Designing a minibinder against a Pseudoalteromonas lipoyl-binding domain-containing protein

The target sequence is: MKFKLLSIGVFALLPTSALPQSLAGKLMISTPGQQYHFATSSGKALRHLVKQGELVLKGEPVISYQDSTHNHTKQVVADSEGIVTELTRGPLVSKGDLLAKLLSPTLLGTFEPANAINNTPNVLWLCDAGQAFKVKVSYESKSMLFITLQLNEYVTKVSDTFKGAKSTTLFTDKEQCVDLLTKNEVLKKLP

The 65-residue starting binder is: SKLPEWLLEKASKNGVEIAEDLEKAVEKVEGGDEEEILKAMEKVFEKYGFDKVEAAYMASALLKA

Co-folded model of the target and the binder:
């Protein structure tokens, strides 16, 4: 019978729980960066070169049309990386028309830790709205962390929640964040 | 660069006006500490439609350069 060896193994495999490395502080998240393309001239025969919802890179053409003023094909190109959220229907173009709207795939934020930190991880985790969001630390200046999140996973509500500076905790381990979300779901179900 | 390209593009749309306003704002706080200078720069960016986060990004990056 494997009595003491199993018990000792279990005891030795229960290390002292390290305190979760988490950072309390104030988080503020910007609205998603927007890129607008307005017609600089009238035209016709507008064509979409990309689809709504598509991620485009800097310099990628998104719309073409026949410029009536200069009688040649004009292309509208992305000024920076963006997700296409709006494309004008066409085929006619009036000067000043909104032709395309793009949304930055990267959401910006600032995090002001409540306490001084010596070794900030490159990645942290935000638990909000039933989700764990990966937070990348871009750089640090004057005890402020400049952070980013990717928009590809239900992130728009996060920007609304943190439009103004709000006290929160960022976690160094995704599992701590997931464990917290799981506990909150169980507690909500209890009468 | 530590700044996203779209943020740099946003700044470039009013680049001359922003640069002129920054020069004036920094001059008004000449002799101020770094925090006073940063706050003055942030107010300029907010005037041109940068939110508080974006303005902090721009001001911090410019002061470190």
């Amino acid at each position: 019978m494997k009595f003491k060896l199993l018990s000792i193994g279990v005891f030795a495999l229960l290390p002292t729980s390290a305190l979760p490395q988490s950072l309390a502080g104030k988080l503020m998240i910007s609205t998603p960066g927007q890129q607008y393309h307005f017609a600089t001239s009238s035209g016709k025969a507008l064509r979409h070169l990309v689809k709504q919802g598509e991620l485009v890179l800097k310099g990628e053409p998104v719309i073409s049309y026949q410029d009536s003023t200069h009688n040649h094909t004009k292309q509208v190109v992305a000024d920076s990386e963006g997700i296409v959220t709006e494309l004008t229907r066409g085929p006619l173009v009036s000067k000043g028309d909104l032709l395309a709207k793009l949304l930055s795939p990267t959401l910006l934020g600032t995090f002001e830790p409540a306490n001084a930190i010596n070794n900030t991880p490159n990645v942290l985790w935000l638990c909000d709205a039933g989700q764990a969001f990966k937070v990348k630390v871009s750089y640090e200046s004057k005890s402020m962390l400049f952070i980013t999140l990717q928009l590809n996973e239900y992130v728009t509500k996060v920007s609304d929640t943190f439009k103004g500076a709000k006290s929160t905790t960022l976690f160094t381990d995704k599992e701590q964040c997931v464990d917290l979300l799981t506990k909150n779901e169980v507690l909500k179900k209890l009468p | 660069s530590k700044l996203p390209e779209w943020l740099l593009e946003k700044a470039s749309k009013n680049g001359v006006e922003i640069a002129e306003d920054l020069e004036k704002a920094v001059e008004k706080v000449e002799g101020g500490d770094e925090e006073e200078i940063l706050k003055a720069m942030e107010k300029v960016f907010e005037k041109y439609g940068f939110d508080k986060v974006e303005a902090a990004y721009m001001a911090s990056a410019l002061l470190k350069a």

The site combines target strands, carrying M28, I29, L108, G109, Y139, F146 and I147, with loops that include G33, K58, D79, S80, S104 and S141 to S143. The binder meets it mainly through helices 1 and 3. All structures and effects here come from a predictive model rather than measurement, and real binding may differ. Each step alters the reference, the best design so far, and is compared with it.

Step 1 is W6Y/V53I. Binder W6, in helix 1, lies against target G33, S104 and L108 and hydrogen bonds to S104; V53, in helix 3, sits among target M28, I29, S30, L108 and G109. Computed binding goes down, and the starting design remains the reference. The variant has no reliable placement, so its contacts cannot explain the result.

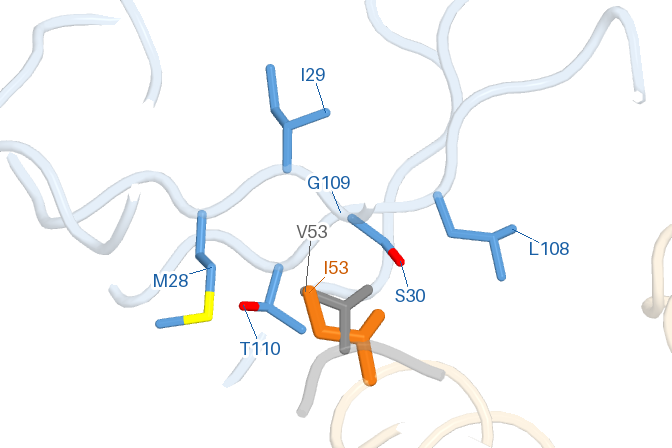
V53I near target M28, I29, S30, L108 and G109, with the old side chain gray, the new one orange and target residues blue. In every panel, a dashed line is a polar contact in that particular model; the text follows the consensus of the predictions, so the two can differ.

Step 2 is E5D/Y57H. Binder E5 forms a salt bridge with target K58, while Y57, in helix 3, touches target L108, Y139 and F146 and bonds to the I147 backbone. Computed binding rises sharply, and this becomes the reference. D5 trades the salt bridge for contact with target S80. H57 stays against L108 and F146 and hydrogen bonds to the backbones of both G109 and I147. Histidine's compact ring can donate and accept hydrogen bonds, which may suit these strands, though either replacement could contribute.

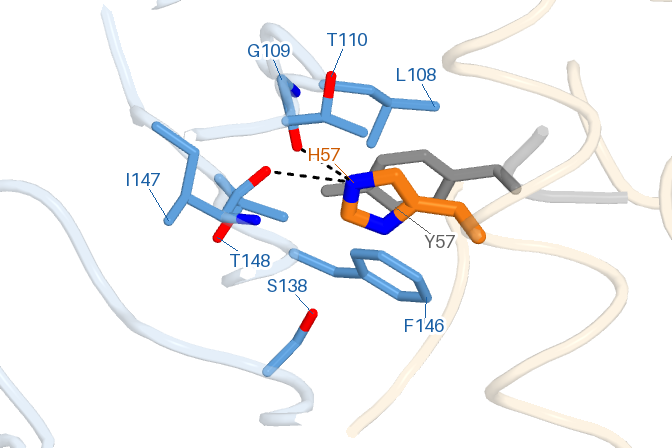
Y57H beside target L108, G109, F146 and I147.

Step 3 is E35L/A56L. Binder E35, in helix 2, hydrogen bonds to target S141, S143 and the K142 backbone; A56, in helix 3, rests on target F146. The result is a large fall in computed binding, and neither replacement is kept. L35 makes no lasting contact, L56 reaches target T110 as well as F146, and the binder shifts. Leucine cannot supply glutamate's hydrogen bonds, and extra bulk at 56 may push the helix aside.

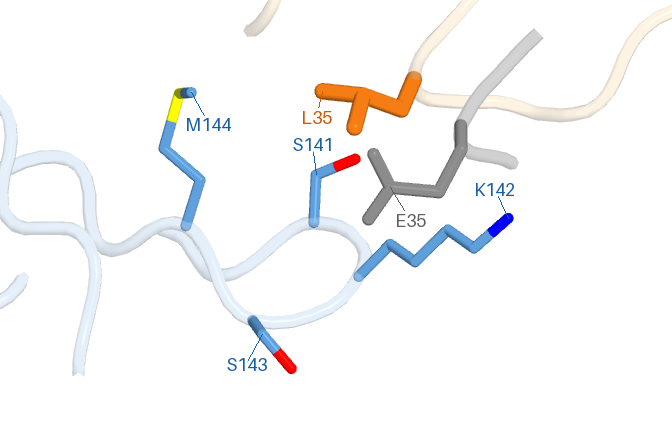
E35L by target S141, K142, S143 and M144.

Step 4 is W6Y/S60V. Binder W6 still touches target G33, S104 and L108, and S60, in helix 3, lies against target Y139 and F146. Computed binding goes up, and both replacements join the reference. Y6 keeps G33 and S104 but gives up L108 and the hydrogen bond. V60 meets the same aromatic rings as serine, plausibly offering them a better nonpolar surface. Since W6Y is tolerated here, suspicion for step 1 leans toward V53I.

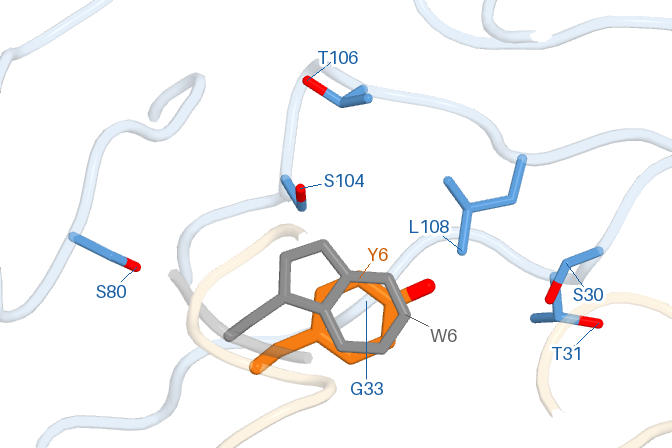
W6Y near target G33, S104 and L108.

Step 5, E34Q/D51N, turns two binder acids into amides. E34, in helix 2, leans on and hydrogen bonds to target Y139, and the loop residue D51 does likewise with target S30. Computed binding drops steeply, leaving the reference unchanged. Both amides keep the hydrogen bonds, but their packing fades, as does binder V53's contact with target I29. These modest changes hardly explain so large a drop; the lost charges may matter.

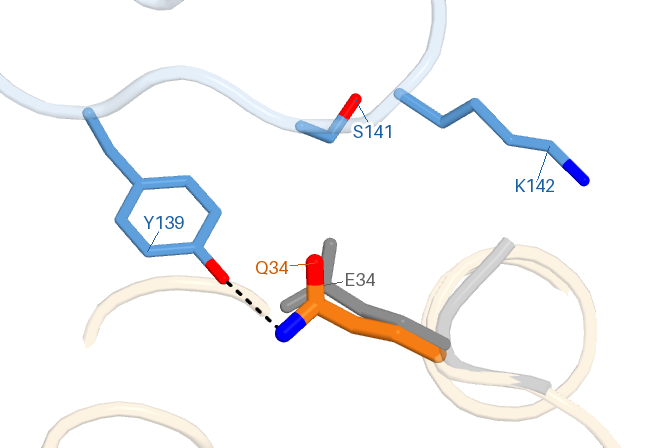
E34Q beside target Y139, S141 and K142.

Step 6 is D5E/H57I. Binder D5 touches target S80, and H57 links the target backbone at G109 and I147. Down goes computed binding, by a wide margin, and the reference stands. E5 adds contact with target K58 and a bond to the E81 backbone. I57 still touches L108 and F146, but its side chain cannot hydrogen bond, a likely cost.

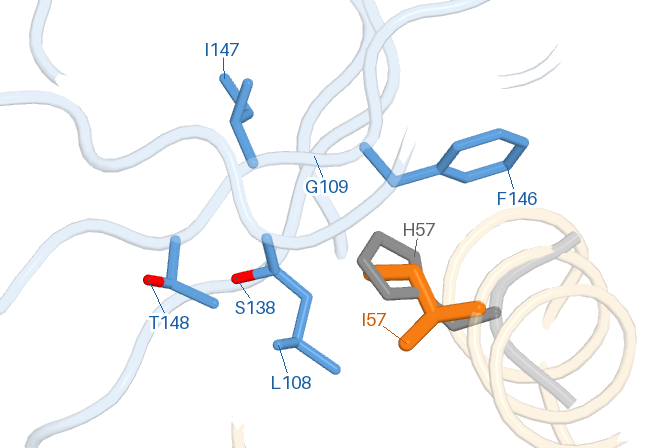
H57I among target L108, G109, F146 and I147.

Step 7 is E9N/V60M. Binder E9, in helix 1, now has no stable partner, and V60 touches target Y139 and F146. Computed binding goes up, making this the new reference. N9 hydrogen bonds to the backbone of target D79, and a neutral amide probably suits that acidic neighbour better than glutamate. The longer, flexible M60 reaches target S141 as well as both rings. Binder K2 also gains contact with target S138 and Y139, while E34 leaves Y139. The credit cannot be divided between the replacements.

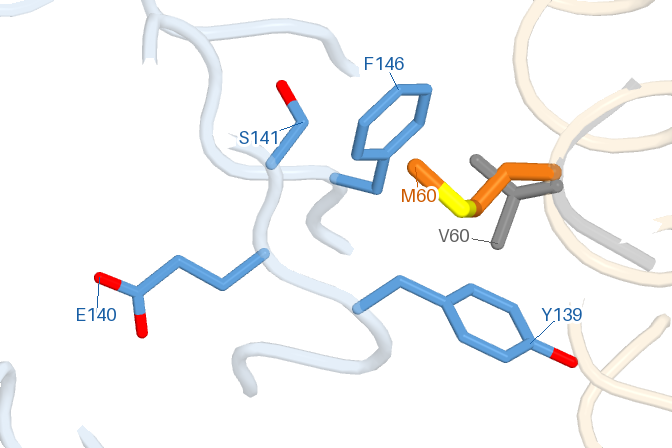
V60M against target Y139, S141 and F146.

Step 8 is Y6T/H57F. Binder Y6 covers target G33 and S104, and H57 holds its backbone bonds to target G109 and I147. Computed binding declines, so neither is carried forward. T6 reaches only S104. F57 packs more widely, adding target Y139 and T148, but makes no hydrogen bonds. Broader packing apparently fails to make up for those bonds, the lost ring at 6, or both.

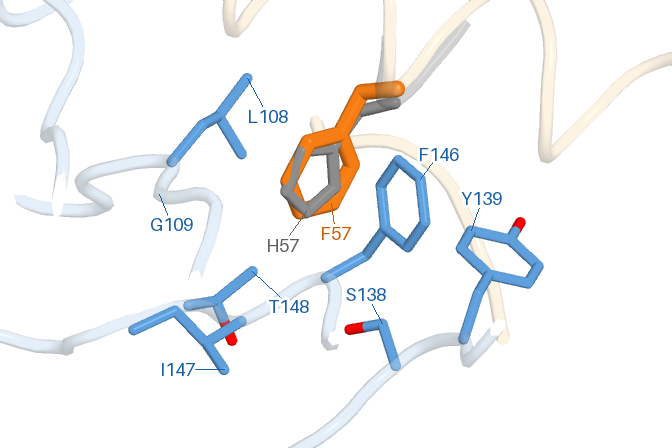
H57F with target L108, G109, Y139, F146, I147 and T148.

Step 9 is Y6Q/M60L. Binder Y6 rests on target G33 and S104, and M60 spans target Y139, S141 and F146. Computed binding falls a long way, and the reference holds. Q6 leaves its patch to bond with target S80, and L60 misses S141. Binder K2 and N9 also lose their bonds to the target backbone, suggesting that the disturbance spreads.

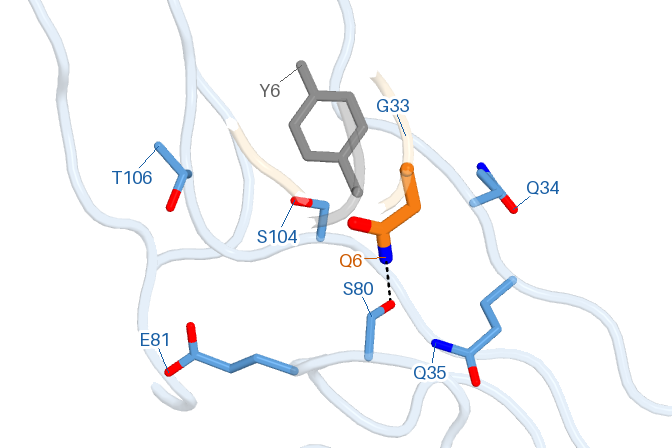
Y6Q near target G33, S80 and S104.

Step 10 is N9E/E35W. Binder N9 bonds to the target D79 backbone, and E35 to target S143. This pair lowers computed binding and is set aside. E9 gains a salt bridge with target K58 but lies against the like-charged D79, and W35 exchanges its hydrogen bond for contact with target M144. Charge repulsion or the lost hydrogen bonds may outweigh these gains.

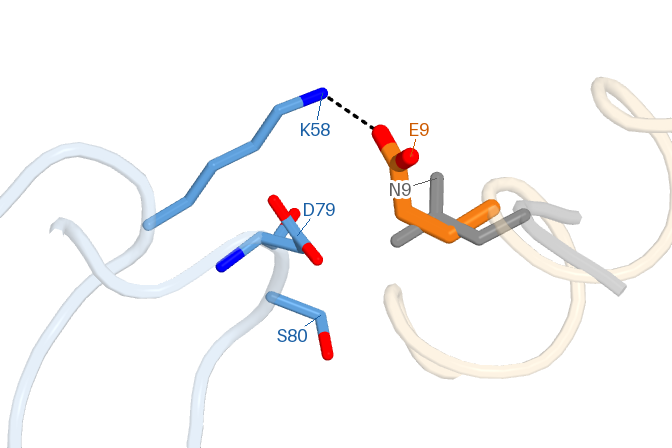
N9E near target K58, D79 and S80.

Step 11, Y6W/H57Y, restores two starting residues. Binder Y6 touches target G33 and S104, and H57 bonds to target G109 and I147. Computed binding goes down heavily, and the reference is retained. W6 recovers its earlier contacts and Y57 keeps the I147 bond, but the G109 bond disappears, along with binder K2's hold on target S138. This fits the idea that linking both strands matters, although tryptophan may share the blame.

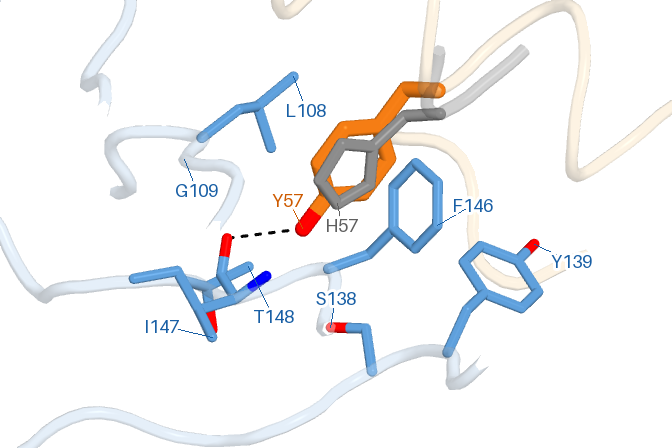
H57Y beside target L108, G109, Y139, F146 and I147.

Step 12 is V53I/M60L. Binder V53 nestles among target M28, I29, S30, L108 and G109, and M60 lies on target Y139, S141 and F146. A steep decline in computed binding follows, so both are dropped. I53 adds target T110, but neighbouring binder D51 loses its packing on S30, hinting at crowding. L60 again misses S141. Each replacement has now appeared in two losing pairs, though never alone.

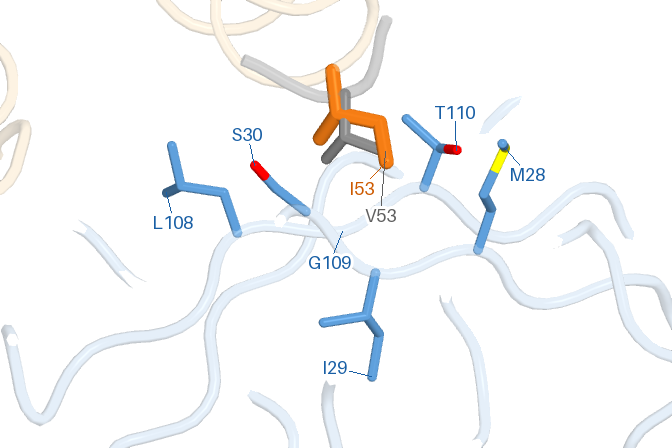
V53I among target M28, I29, S30, L108, G109 and T110.

Step 13 is K2F/H57V. Binder K2, near the N terminus, touches target S138 and Y139 and bonds to the S138 backbone; H57 bonds to target G109 and I147. Computed binding is much lower, and the reference stays. F2 extends to target F146, and V57 keeps L108 and F146, but those backbone bonds vanish. Nonpolar contact again seems a poor substitute.

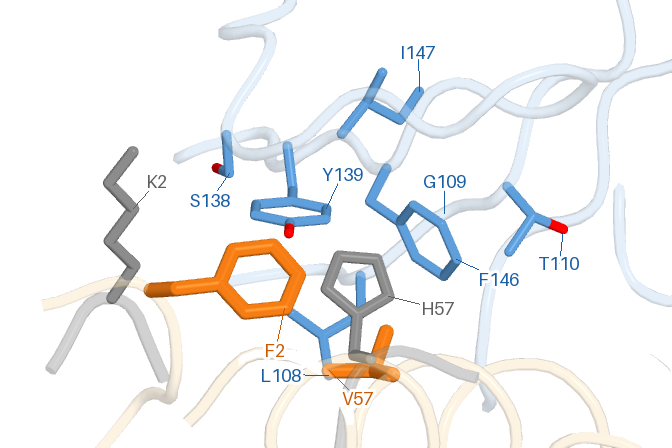
H57V and K2F near target L108, G109, S138, Y139, F146 and I147.

Step 14 is D5Y/A56N. Binder D5 touches target S80, and A56 touches target F146. Computed binding goes far down, and the pair is discarded. The binder adopts a different pose, with Y5 against target M28, S30 and K163 and bonded to the I29 backbone, while N56 has no lasting partner. Either the bulky ring or a larger, polar residue facing F146 could disfavor the original arrangement.

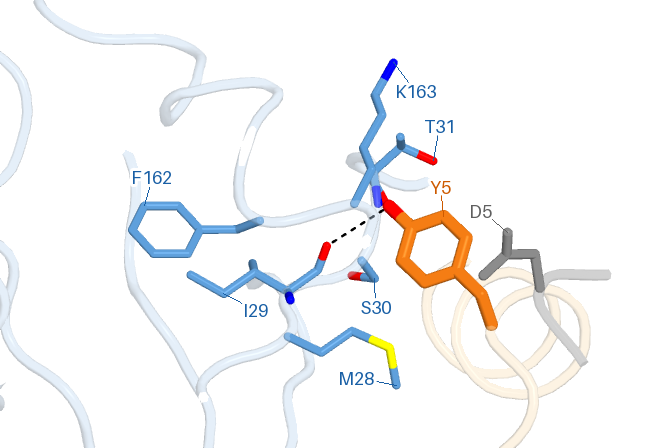
D5Y near target M28, I29, S30 and K163, with the old binder laid onto the new pose.

Step 15 is I37L/V53D. Binder I37, in helix 2, has no regular target contact, whereas V53 fills the patch around target M28, I29 and L108. Computed binding plunges, and the reference is unchanged. No dependable pose emerges. Burying a charge against this largely nonpolar patch is a plausible cause, though I37L might disturb the binder's own fold.

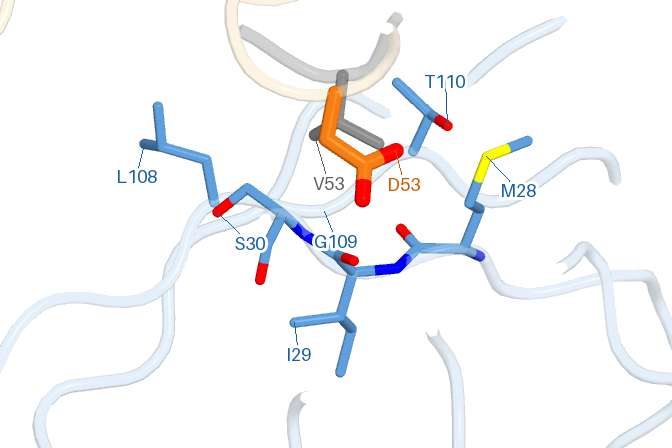
V53D near target M28, I29, L108 and G109, with the variant laid onto the earlier design's pose.

The best design is the reference from step 7, carrying E5D/W6Y/E9N/Y57H/S60M relative to the start. Its computed binding is far higher than the starting design's, and its interface is predicted with confidence.

Its sequence is: SKLPDYLLNKASKNGVEIAEDLEKAVEKVEGGDEEEILKAMEKVFEKYGFDKVEAAHMAMALLKA

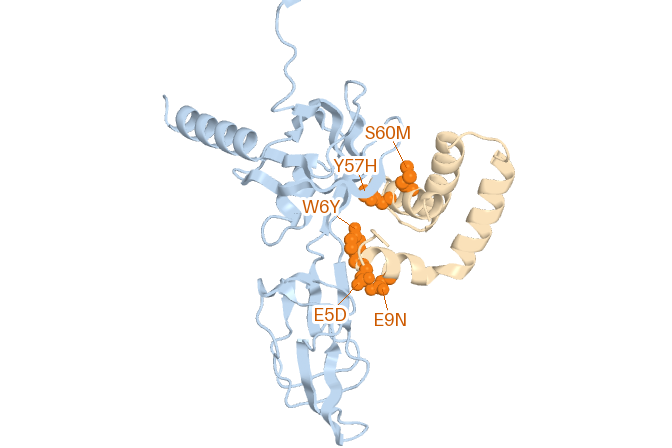
The final complex, with the target pale blue, the binder pale orange and side chains that differ from the start as orange spheres.

The predictions favor an interface centred on binder helix 3, with the caution that replacements always came in pairs. Position 57 does best with histidine, which packs on target L108 and F146 while bonding to the G109 and I147 backbones. Around it, the favored side chains are a compact valine at 53 against target M28, I29 and L108, a small alanine at 56 against F146, and a flexible methionine at 60 across Y139, S141 and F146.

At the rim, the predictions favor binder Y6 over target G33 and S104, a short D5 by S80, a neutral N9 by D79, K2 at S138, E35 at S143 and D51 at S30 and T31. They argue against extra bulk at 53 or 56, charge at 53, leucine at 60, neutralizing binder E34 and D51 together, and trading the hydrogen bonds of 35 or 57 for nonpolar packing.